# Tuning a minibinder against a CoA-binding protein

The starting design is a 77-residue minibinder that sets its second helix and first two strands against a CoA-binding protein from Desulfuromonadia.

Target sequence: MSVDAKVAQFLQSDVFAVAGASSNPDKFGNKIFKCYQQKGYQVIPIHPLEKEIEGVACVASVSDLPAEVVSISVVTPPAVTEKLVVRAAEKGIKNIWMQPGAESPAAVAFCRQQGINVIADGTCVLVRFGCRH

Starting binder sequence: MERVKIYEIKDFVIYRLSDGSYEIEFKNGKVLRITPEAAAKFPEDEEDFLMAVVWAYSDIILAGGEDLTVEPDKFPQ

Folding the sequences together gives this model.
Amino acid sequence: MSVDAKVAQFLQSDVFAVAGASSNPDKFGNKIFKCYQQKGYQVIPIHPLEKEIEGVACVASVSDLPAEVVSISVVTPPAVTEKLVVRAAEKGIKNIWMQPGAESPAAVAFCRQQGINVIADGTCVLVRFGCRH
Amino acid sequence: MERVKIYEIKDFVIYRLSDGSYEIEFKNGKVLRITPEAAAKFPEDEEDFLMAVVWAYSDIILAGGEDLTVEPDKFPQ
Repeated sequence: MSVDAKVAQFLQSDVFAVAGASSNPDKFGNKIFKCYQQKGYQVIPIHPLEKEIEGVACVASVSDLPAEVVSISVVTPPAVTEKLVVRAAEKGIKNIWMQPGAESPAAVAFCRQQGINVIADGTCVLVRFGCRH
Repeated sequence: MERVKIYEIKDFVIYRLSDGSYEIEFKNGKVLRITPEAAAKFPEDEEDFLMAVVWAYSDIILAGGEDLTVEPDKFPQ
């Protein structure tokens, strides 16, 4: 499956989430989250330490996401990504987009084993959505 | 040793200590301690570091794990 096809499938979610979203405008997690907002997507920030990011209430973990969310962008260290994908599979997440720097070979293999559509080839949300950073 | 509360969240409180270490006190009474040496191996961004620690260990500790100390060689990569 081409990366274009994987992105098209990823975009078939009513609401999106960003794991590792940030309130700091200098961070990748902030830029990714704002990019979803700028494109008019409904997006939920996942962050265990912040109550609100860019005007949207955070959920602390993937397990707390509403059922409408089936697609997650991941902006976390690889070891954290490895734990997140397990929780995502349990939650019924269908699509996971690991941003540059968040990829783990073990996490990718787990996603494939679970039938999760995984994007982890260096493709970036900012570039694909045409957002500035 | 003095400690400063830097985050207070529903399930835990995070303190920064004057020696460069951190303590996370969970609502179940368990404590995660991060040594100064372990903290020093992380990128300088404290928020990213603590987010990674919380997501790596909180499920284990809240599910009835014991107090834990994160040493330099045990931190998730």

From the binder's strands, Tyr7, Ile9 and Phe12 gather around Leu49 in a target loop. Along the helix, Met51 and Val54 cover target Pro48, while Trp55 reaches from that loop across to target Thr76, Val80 and Leu84. The binder's acidic Asp45, Glu47 and Asp48 all pair with target Lys27.

All the structures and binding effects described here are computed predictions, with no laboratory measurement behind them. Each design mutates the current lead, meaning the best binder so far, and residues belong to the binder unless marked as the target's.

## Aspartate 45 to lysine and proline 76 to glycine

Asp45 forms a salt bridge with target Lys27, and Pro76 grazes target Ala79. Modeling suggests that the binder loses affinity with these two mutations, and they are dropped. No reliable pose emerges. Setting lysine against lysine could be the trouble, though glycine may also loosen its loop.

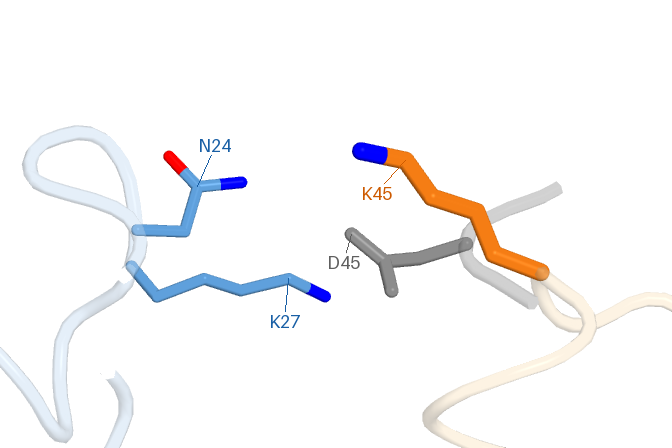
Aspartate 45 to lysine beside target Asn24 and Lys27, with the old side chain gray, the new one orange and target residues blue. Only one of the repeated predictions is pictured each time, with dashes for its possible hydrogen bonds; a bond that most other predictions lack is treated as absent in the text.

## Isoleucine 14 to leucine, glutamate 47 to aspartate, aspartate 48 to leucine and valine 54 to leucine

Both acids pair with target Lys27, and Glu47 also hydrogen-bonds to target His47. Val54 rests on target Pro48, and Ile14 brushes target Leu49. The mutations leave a weaker predicted binder, which cannot be placed with confidence. Losing the charge of Asp48 is one plausible cause among several.

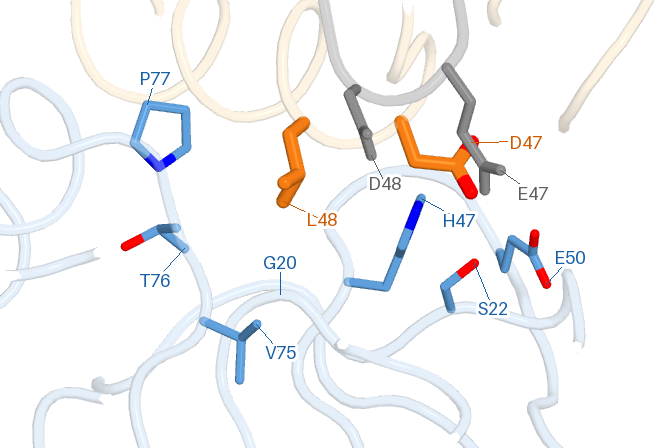
Glutamate 47 to aspartate and aspartate 48 to leucine, near target Ser22, His47 and Glu50.

## Isoleucine 9 to leucine, phenylalanine 12 to tyrosine, glutamate 47 to phenylalanine and leucine 50 to proline

Ile9, Phe12 and, marginally, Leu50 touch target Leu49, while Glu47 engages target Lys27 and His47. Relative to the current lead, predicted affinity decreases. The pose is uncertain, but proline lacks the amide hydrogen a helix relies on and may distort this one.

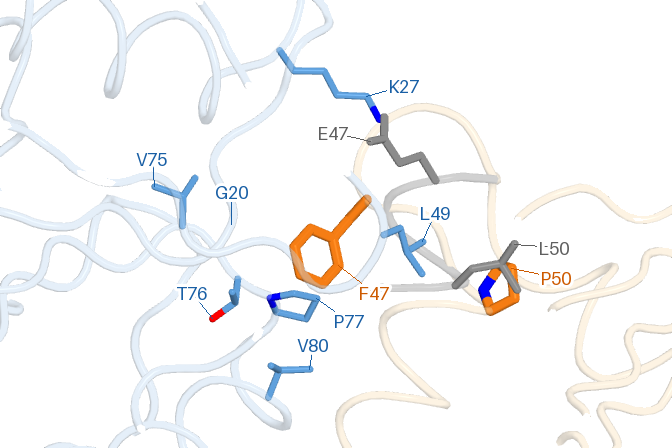
Glutamate 47 to phenylalanine and leucine 50 to proline, overlaid on the lead's pose near target Lys27 and Leu49.

## Methionine 51 to glutamate and alanine 56 to glutamate

Met51 lies against target His47 and Pro48, and Ala56 just reaches target Lys83. This variant's affinity is estimated to be lower than the current lead's. It has no dependable pose, so I can only suspect the cost of stripping water from carboxylates at a largely nonpolar surface.

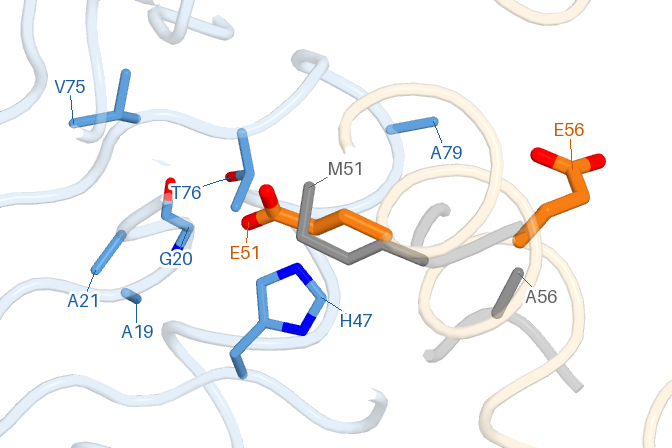
Methionine 51 and alanine 56 to glutamate, overlaid on the lead's pose near target Gly20, His47 and Ala79.

## Isoleucine 9 to tyrosine, glutamate 47 to aspartate, aspartate 48 to arginine and leucine 50 to tyrosine

Ile9 contacts target Leu49, Leu50 skims it, and the two acids bridge to target Lys27. In the computational screen, this combination is predicted to weaken binding. The geometry is unresolved, although Arg48 would put a positive charge where the target already has one. The starting design remains the lead.

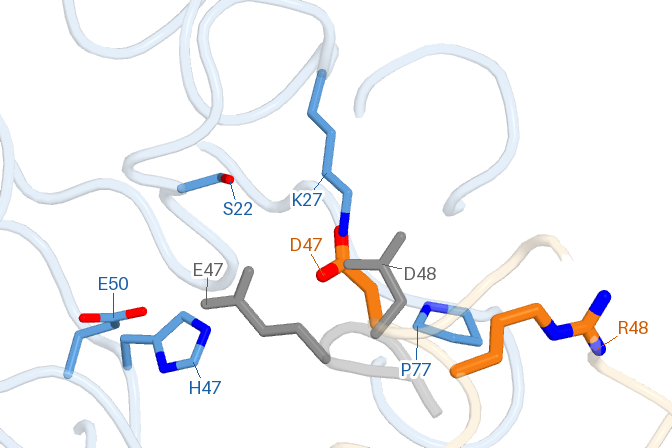
Glutamate 47 to aspartate and aspartate 48 to arginine, overlaid on the lead's pose near target Lys27 and His47.

## Alanine 56 to leucine

Ala56 makes only glancing contact with target Lys83. Carrying leucine here, the binder is expected to attach far more firmly, and this design becomes the current lead.

Leu56 settles against target Ala79 and Val80, and a backbone hydrogen bond links it to target Lys83, although Glu47 loses its salt bridge. Leucine probably covers a hydrophobic patch on the target helix that alanine is too short to reach.

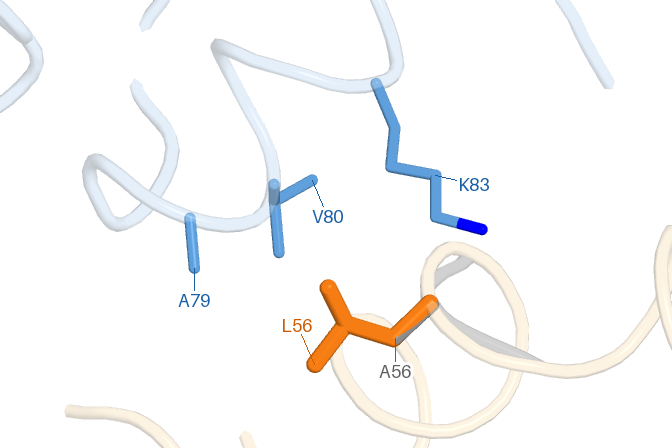
Alanine 56 to leucine, with target Ala79, Val80 and Lys83.

## Isoleucine 9 to glycine, methionine 51 to alanine, alanine 52 to aspartate and leucine 56 to isoleucine

Ile9 touches target Leu49, and Met51 meets target Gly20, His47 and Pro48. Ala52 grazes target Val80, part of the patch Leu56 covers. Modeling suggests a large loss of affinity, with no trustworthy pose. Reduced packing, a new charge and a β-branched residue in the helix could each contribute.

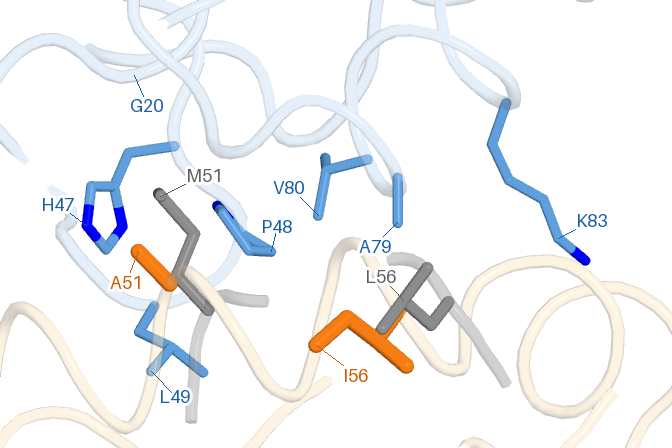
Methionine 51 to alanine and leucine 56 to isoleucine, overlaid on the lead's pose near target Pro48, Ala79 and Val80.

## Isoleucine 9 to lysine and tryptophan 55 to methionine

Ile9 sits on target Leu49. Trp55 spans target Ile46, His47, Pro48, Thr76, Val80 and Leu84, and hydrogen-bonds to the backbone of target Ala60. The pair of mutations gives a stronger predicted binder, and both are carried forward.

Lys9 still contacts target Leu49, presumably through its aliphatic stem. Met55 keeps only target Pro48 and Val80, and Glu47 loses its hydrogen bond to target His47. These thinner contacts do not explain the gain, and neither mutation can be credited alone.

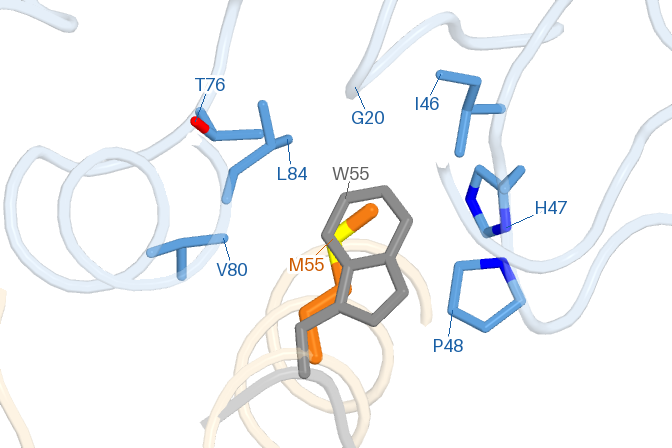
Tryptophan 55 to methionine, with target residues including Pro48, Val80 and Leu84.

## Tyrosine 7 to lysine, phenylalanine 12 to alanine, alanine 52 to valine and aspartate 59 to asparagine

The two aromatic rings press on target Leu49, and Ala52 brushes target Pro77 and Val80. In this lead, Asp59 forms salt bridges with target Lys83 and Arg87. Computed affinity falls sharply against the current lead, and no pose is convincing. Removing both rings and a charge likely weakens separate parts of the interface at once.

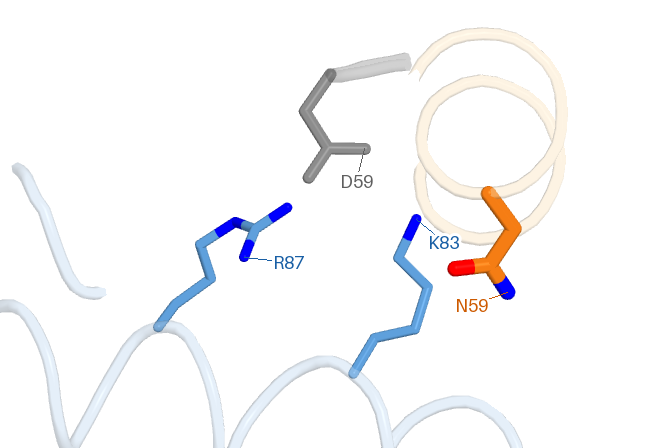
Aspartate 59 to asparagine, overlaid on the lead's pose near target Lys83 and Arg87.

## Glutamate 47 to glycine

Glu47 now lies against target His47 and Glu50, close to the latter's like charge. The glycine variant's affinity is estimated to be lower than the current lead's. Gly47 makes no lasting contact, though Ile14 gains one with target Leu49. In this background, lost packing or helix stability may outweigh any relief from repulsion.

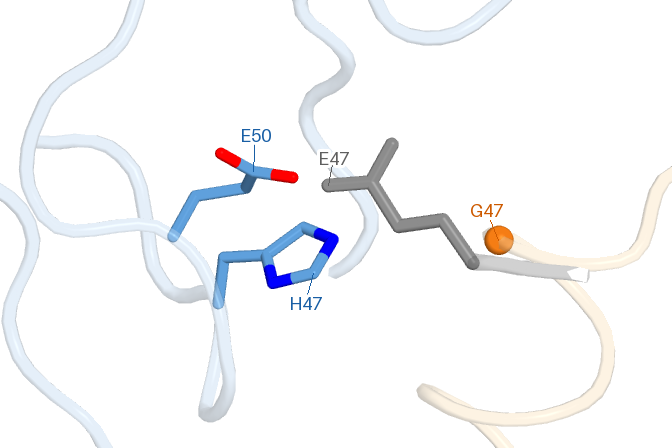
Glutamate 47 to glycine, with target His47 and Glu50.

## Alanine 52 to aspartate

Ala52 lightly touches target Pro77 and Val80. Aspartate here is predicted to weaken binding greatly, so the lead stands. Asp52 presses against both residues, and Leu56 loses its backbone hydrogen bond to target Lys83. The closer contact probably hurts because it puts a carboxylate against nonpolar side chains that cannot replace its water.

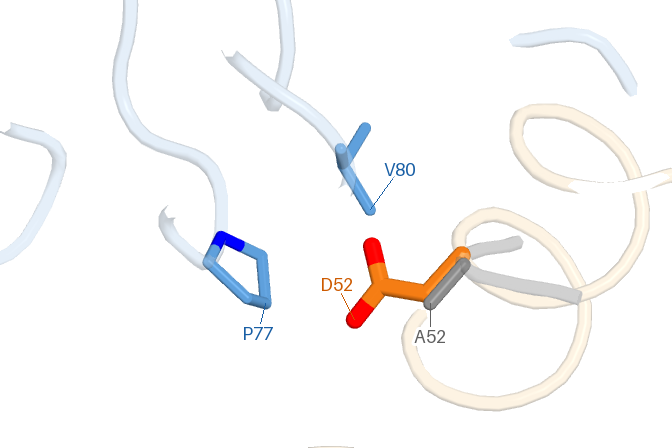
Alanine 52 to aspartate, with target Pro77 and Val80.

## Alanine 39 to serine and alanine 52 to aspartate

Ala39, in the first helix, has no persistent target contact, while Ala52 borders target Pro77 and Val80. With both mutations, the binder is expected to attach far less firmly.

Asp52 contacts target Pro77, and both the Asp48 salt bridge and the Leu56 hydrogen bond disappear. New contacts from Ile14 to target Leu49 and from Asp45 to target Asn24 do not compensate. Given its effect alone, Asp52 is the likely cause.

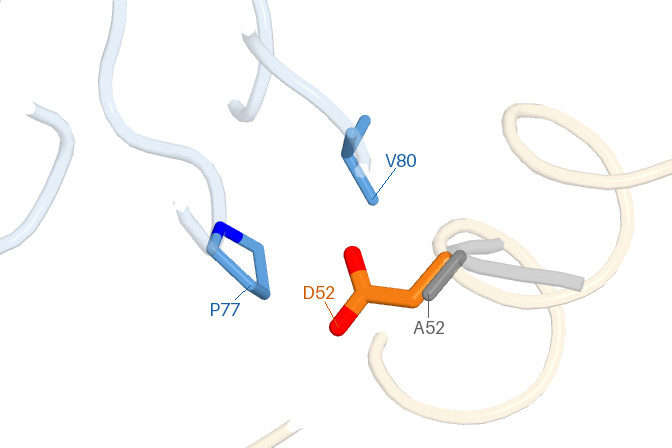
Alanine 52 to aspartate in the double mutant, with target Pro77 and Val80.

## Glutamate 47 to glycine, methionine 51 to alanine, isoleucine 61 to leucine and lysine 74 to asparagine

Glu47 touches target His47 and Glu50, and Met51 covers target Gly20, His47 and Pro48. Ile61 and Lys74 have no stable partner on the target. Modeling suggests that the binder gains affinity, and all four mutations enter the current lead.

Ala51 sits on target Pro48 and Leu49, Gly47 skims the same loop, and Leu61 and Asn74 remain unengaged. Tyr7 and Asp45 gain hydrogen bonds to target Glu50 and Asn24, respectively, and Ile14 meets target Leu49. Smaller side chains may let the loop seat differently, but Gly47 alone was unfavorable, and this design cannot assign the credit.

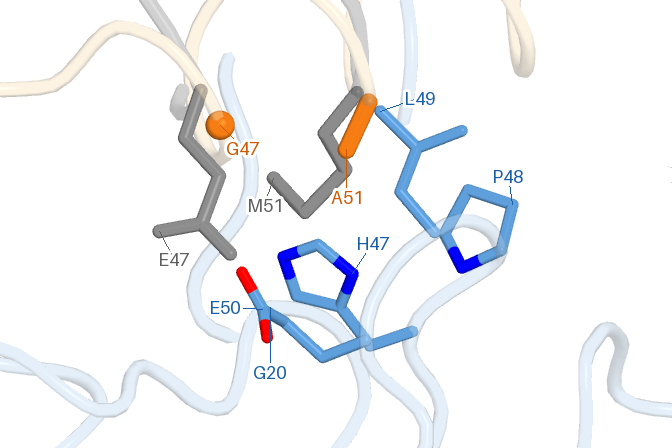
Methionine 51 to alanine and glutamate 47 to glycine, with target His47, Pro48, Leu49 and Glu50.

## Phenylalanine 42 to histidine

Phe42 lies in a loop without sustained target contact. The mutation leaves a binder predicted to be about equally good, and it is not kept. His42 does not engage the target either, which probably explains the indifference.

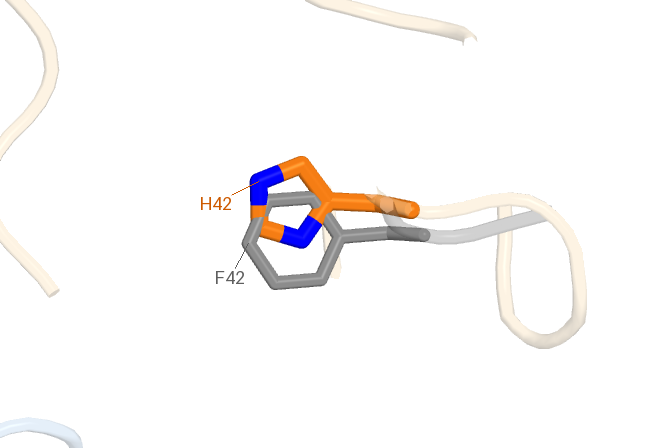
Phenylalanine 42 to histidine, with no target residue near enough to draw.

## Glycine 47 to glutamate and alanine 51 to methionine

Gly47 grazes target His47 and Leu49, and Ala51 rests on target Pro48 and Leu49. With the original residues restored, predicted affinity is roughly maintained, so the current lead keeps Gly47 and Ala51.

Glu47 and Met51 recover their previous packing, while the contacts recently gained by Tyr7, Ile14 and Asp45 vanish. The two arrangements seem comparable. That hints that Leu61, Asn74 or both contributed to the earlier gain, in a way the contacts do not reveal.

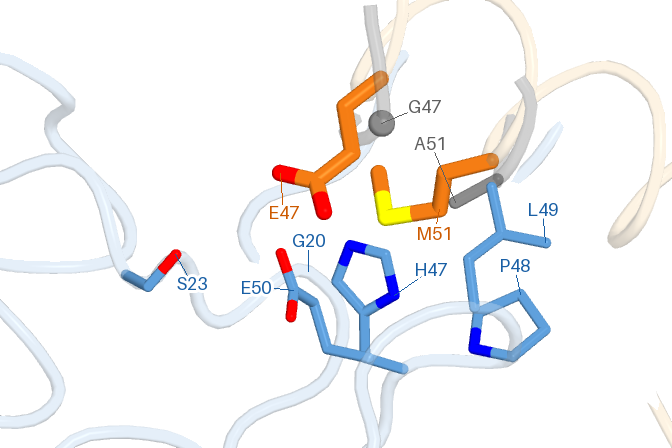
Alanine 51 to methionine and glycine 47 to glutamate, with target Gly20, His47, Pro48 and Glu50.

## Alanine 38 to leucine and aspartate 67 to asparagine

Neither Ala38, in the first helix, nor Asp67, in a loop, touches the target consistently. The mutations are predicted to strengthen binding, and both join the current lead. The new residues also make no steady contact, so the interface offers no explanation. An effect on the binder's own fold or charge is possible.

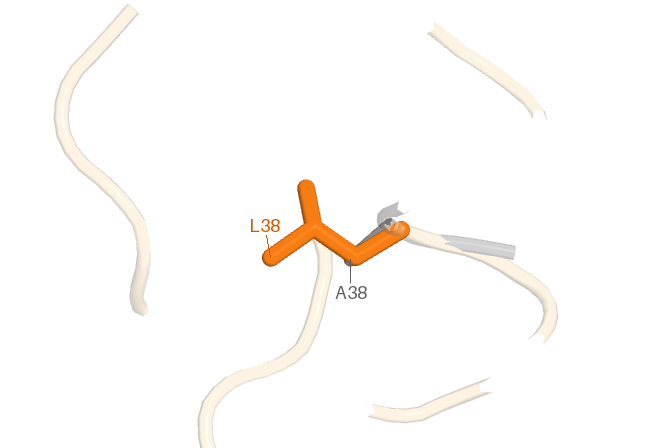
Alanine 38 to leucine, with no target residue near enough to draw.

## Tyrosine 7 to threonine and alanine 51 to isoleucine

Tyr7 and Ala51 both contact target Leu49, and Ala51 also meets target Pro48. Carrying these mutations, the binder is expected to hold on far less firmly, and its placement is uncertain. Threonine may be too short to replace the ring, and branched isoleucine may crowd a site that accepts alanine or flexible methionine.

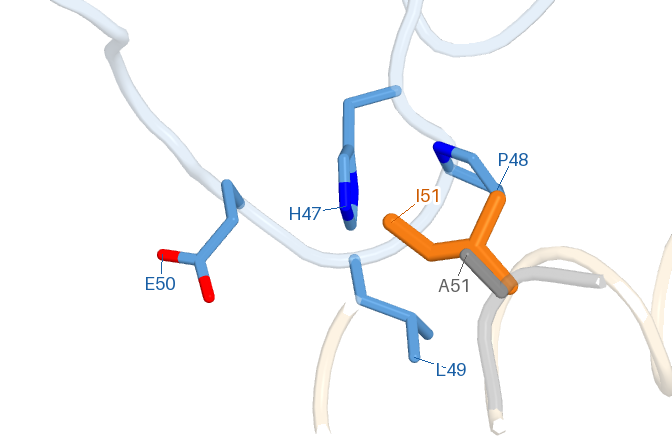
Alanine 51 to isoleucine, overlaid on the lead's pose near target Pro48 and Leu49.

## Tyrosine 7 to isoleucine

Tyr7 lies against target Leu49. Modeling suggests that the binder loses affinity with isoleucine here, so tyrosine stays. Ile7 still touches the same leucine, which suggests that a broad aromatic side chain offers something a smaller aliphatic one does not.

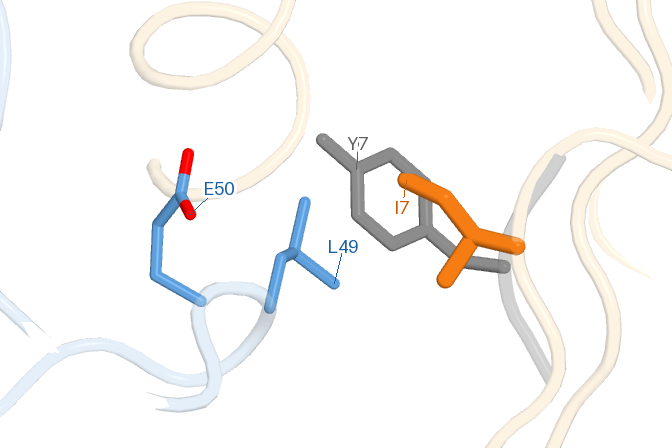
Tyrosine 7 to isoleucine, with target Leu49 and Glu50.

## The final design and what the target asks for

The best design is the lead that acquired Leu38 and Asn67, and it also carries Lys9, Gly47, Ala51, Met55, Leu56, Leu61 and Asn74. It is predicted to bind far better than the start, with a confidently modeled interface.

Final binder sequence: MERVKIYEKKDFVIYRLSDGSYEIEFKNGKVLRITPELAAKFPEDEGDFLAAVVMLYSDILLAGGENLTVEPDNFPQ

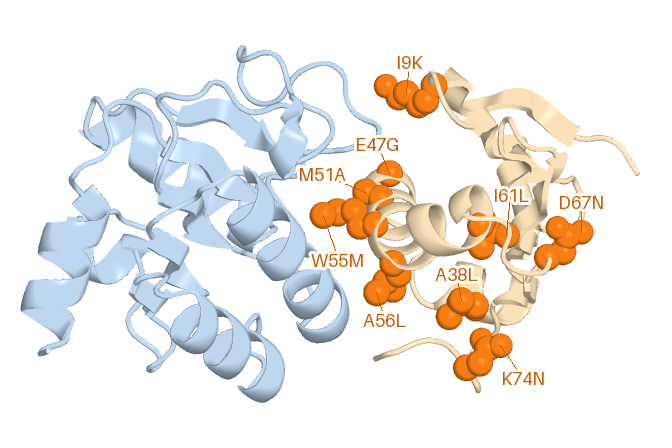
The final complex, with the target pale blue, the binder pale orange and side chains that differ from the start as orange spheres.

The predictions favor covering two nonpolar patches. On the target helix, Ala79 and Val80 suit leucine at binder position 56, the one large gain traced to a single mutation, with Met55 and Pro76 alongside. On the target loop, Pro48 takes Ala51, Val54 and Met55, while target Leu49 is surrounded by Tyr7, Phe12, Ile14 and Lys9, which also hydrogen-bonds to its backbone. Position 7 prefers tyrosine to isoleucine, whereas position 55 does not need tryptophan.

Around these patches, the favored designs keep acids facing the target's lysines. Asp48 pairs with target Lys27 and hydrogen-bonds to target Ser22 and His47, Asp45 bonds to target Asn24, and Asp59 pairs with target Lys83. Positions 47 and 51 do about equally well as glycine with alanine or glutamate with methionine.

The clearest thing to avoid is aspartate at position 52, where alanine suits the nonpolar surface. Designs that remove those flanking acids, strip the aromatic rings or put proline in the binding helix also fare worse in the predictions, though that evidence comes mostly from combined mutations.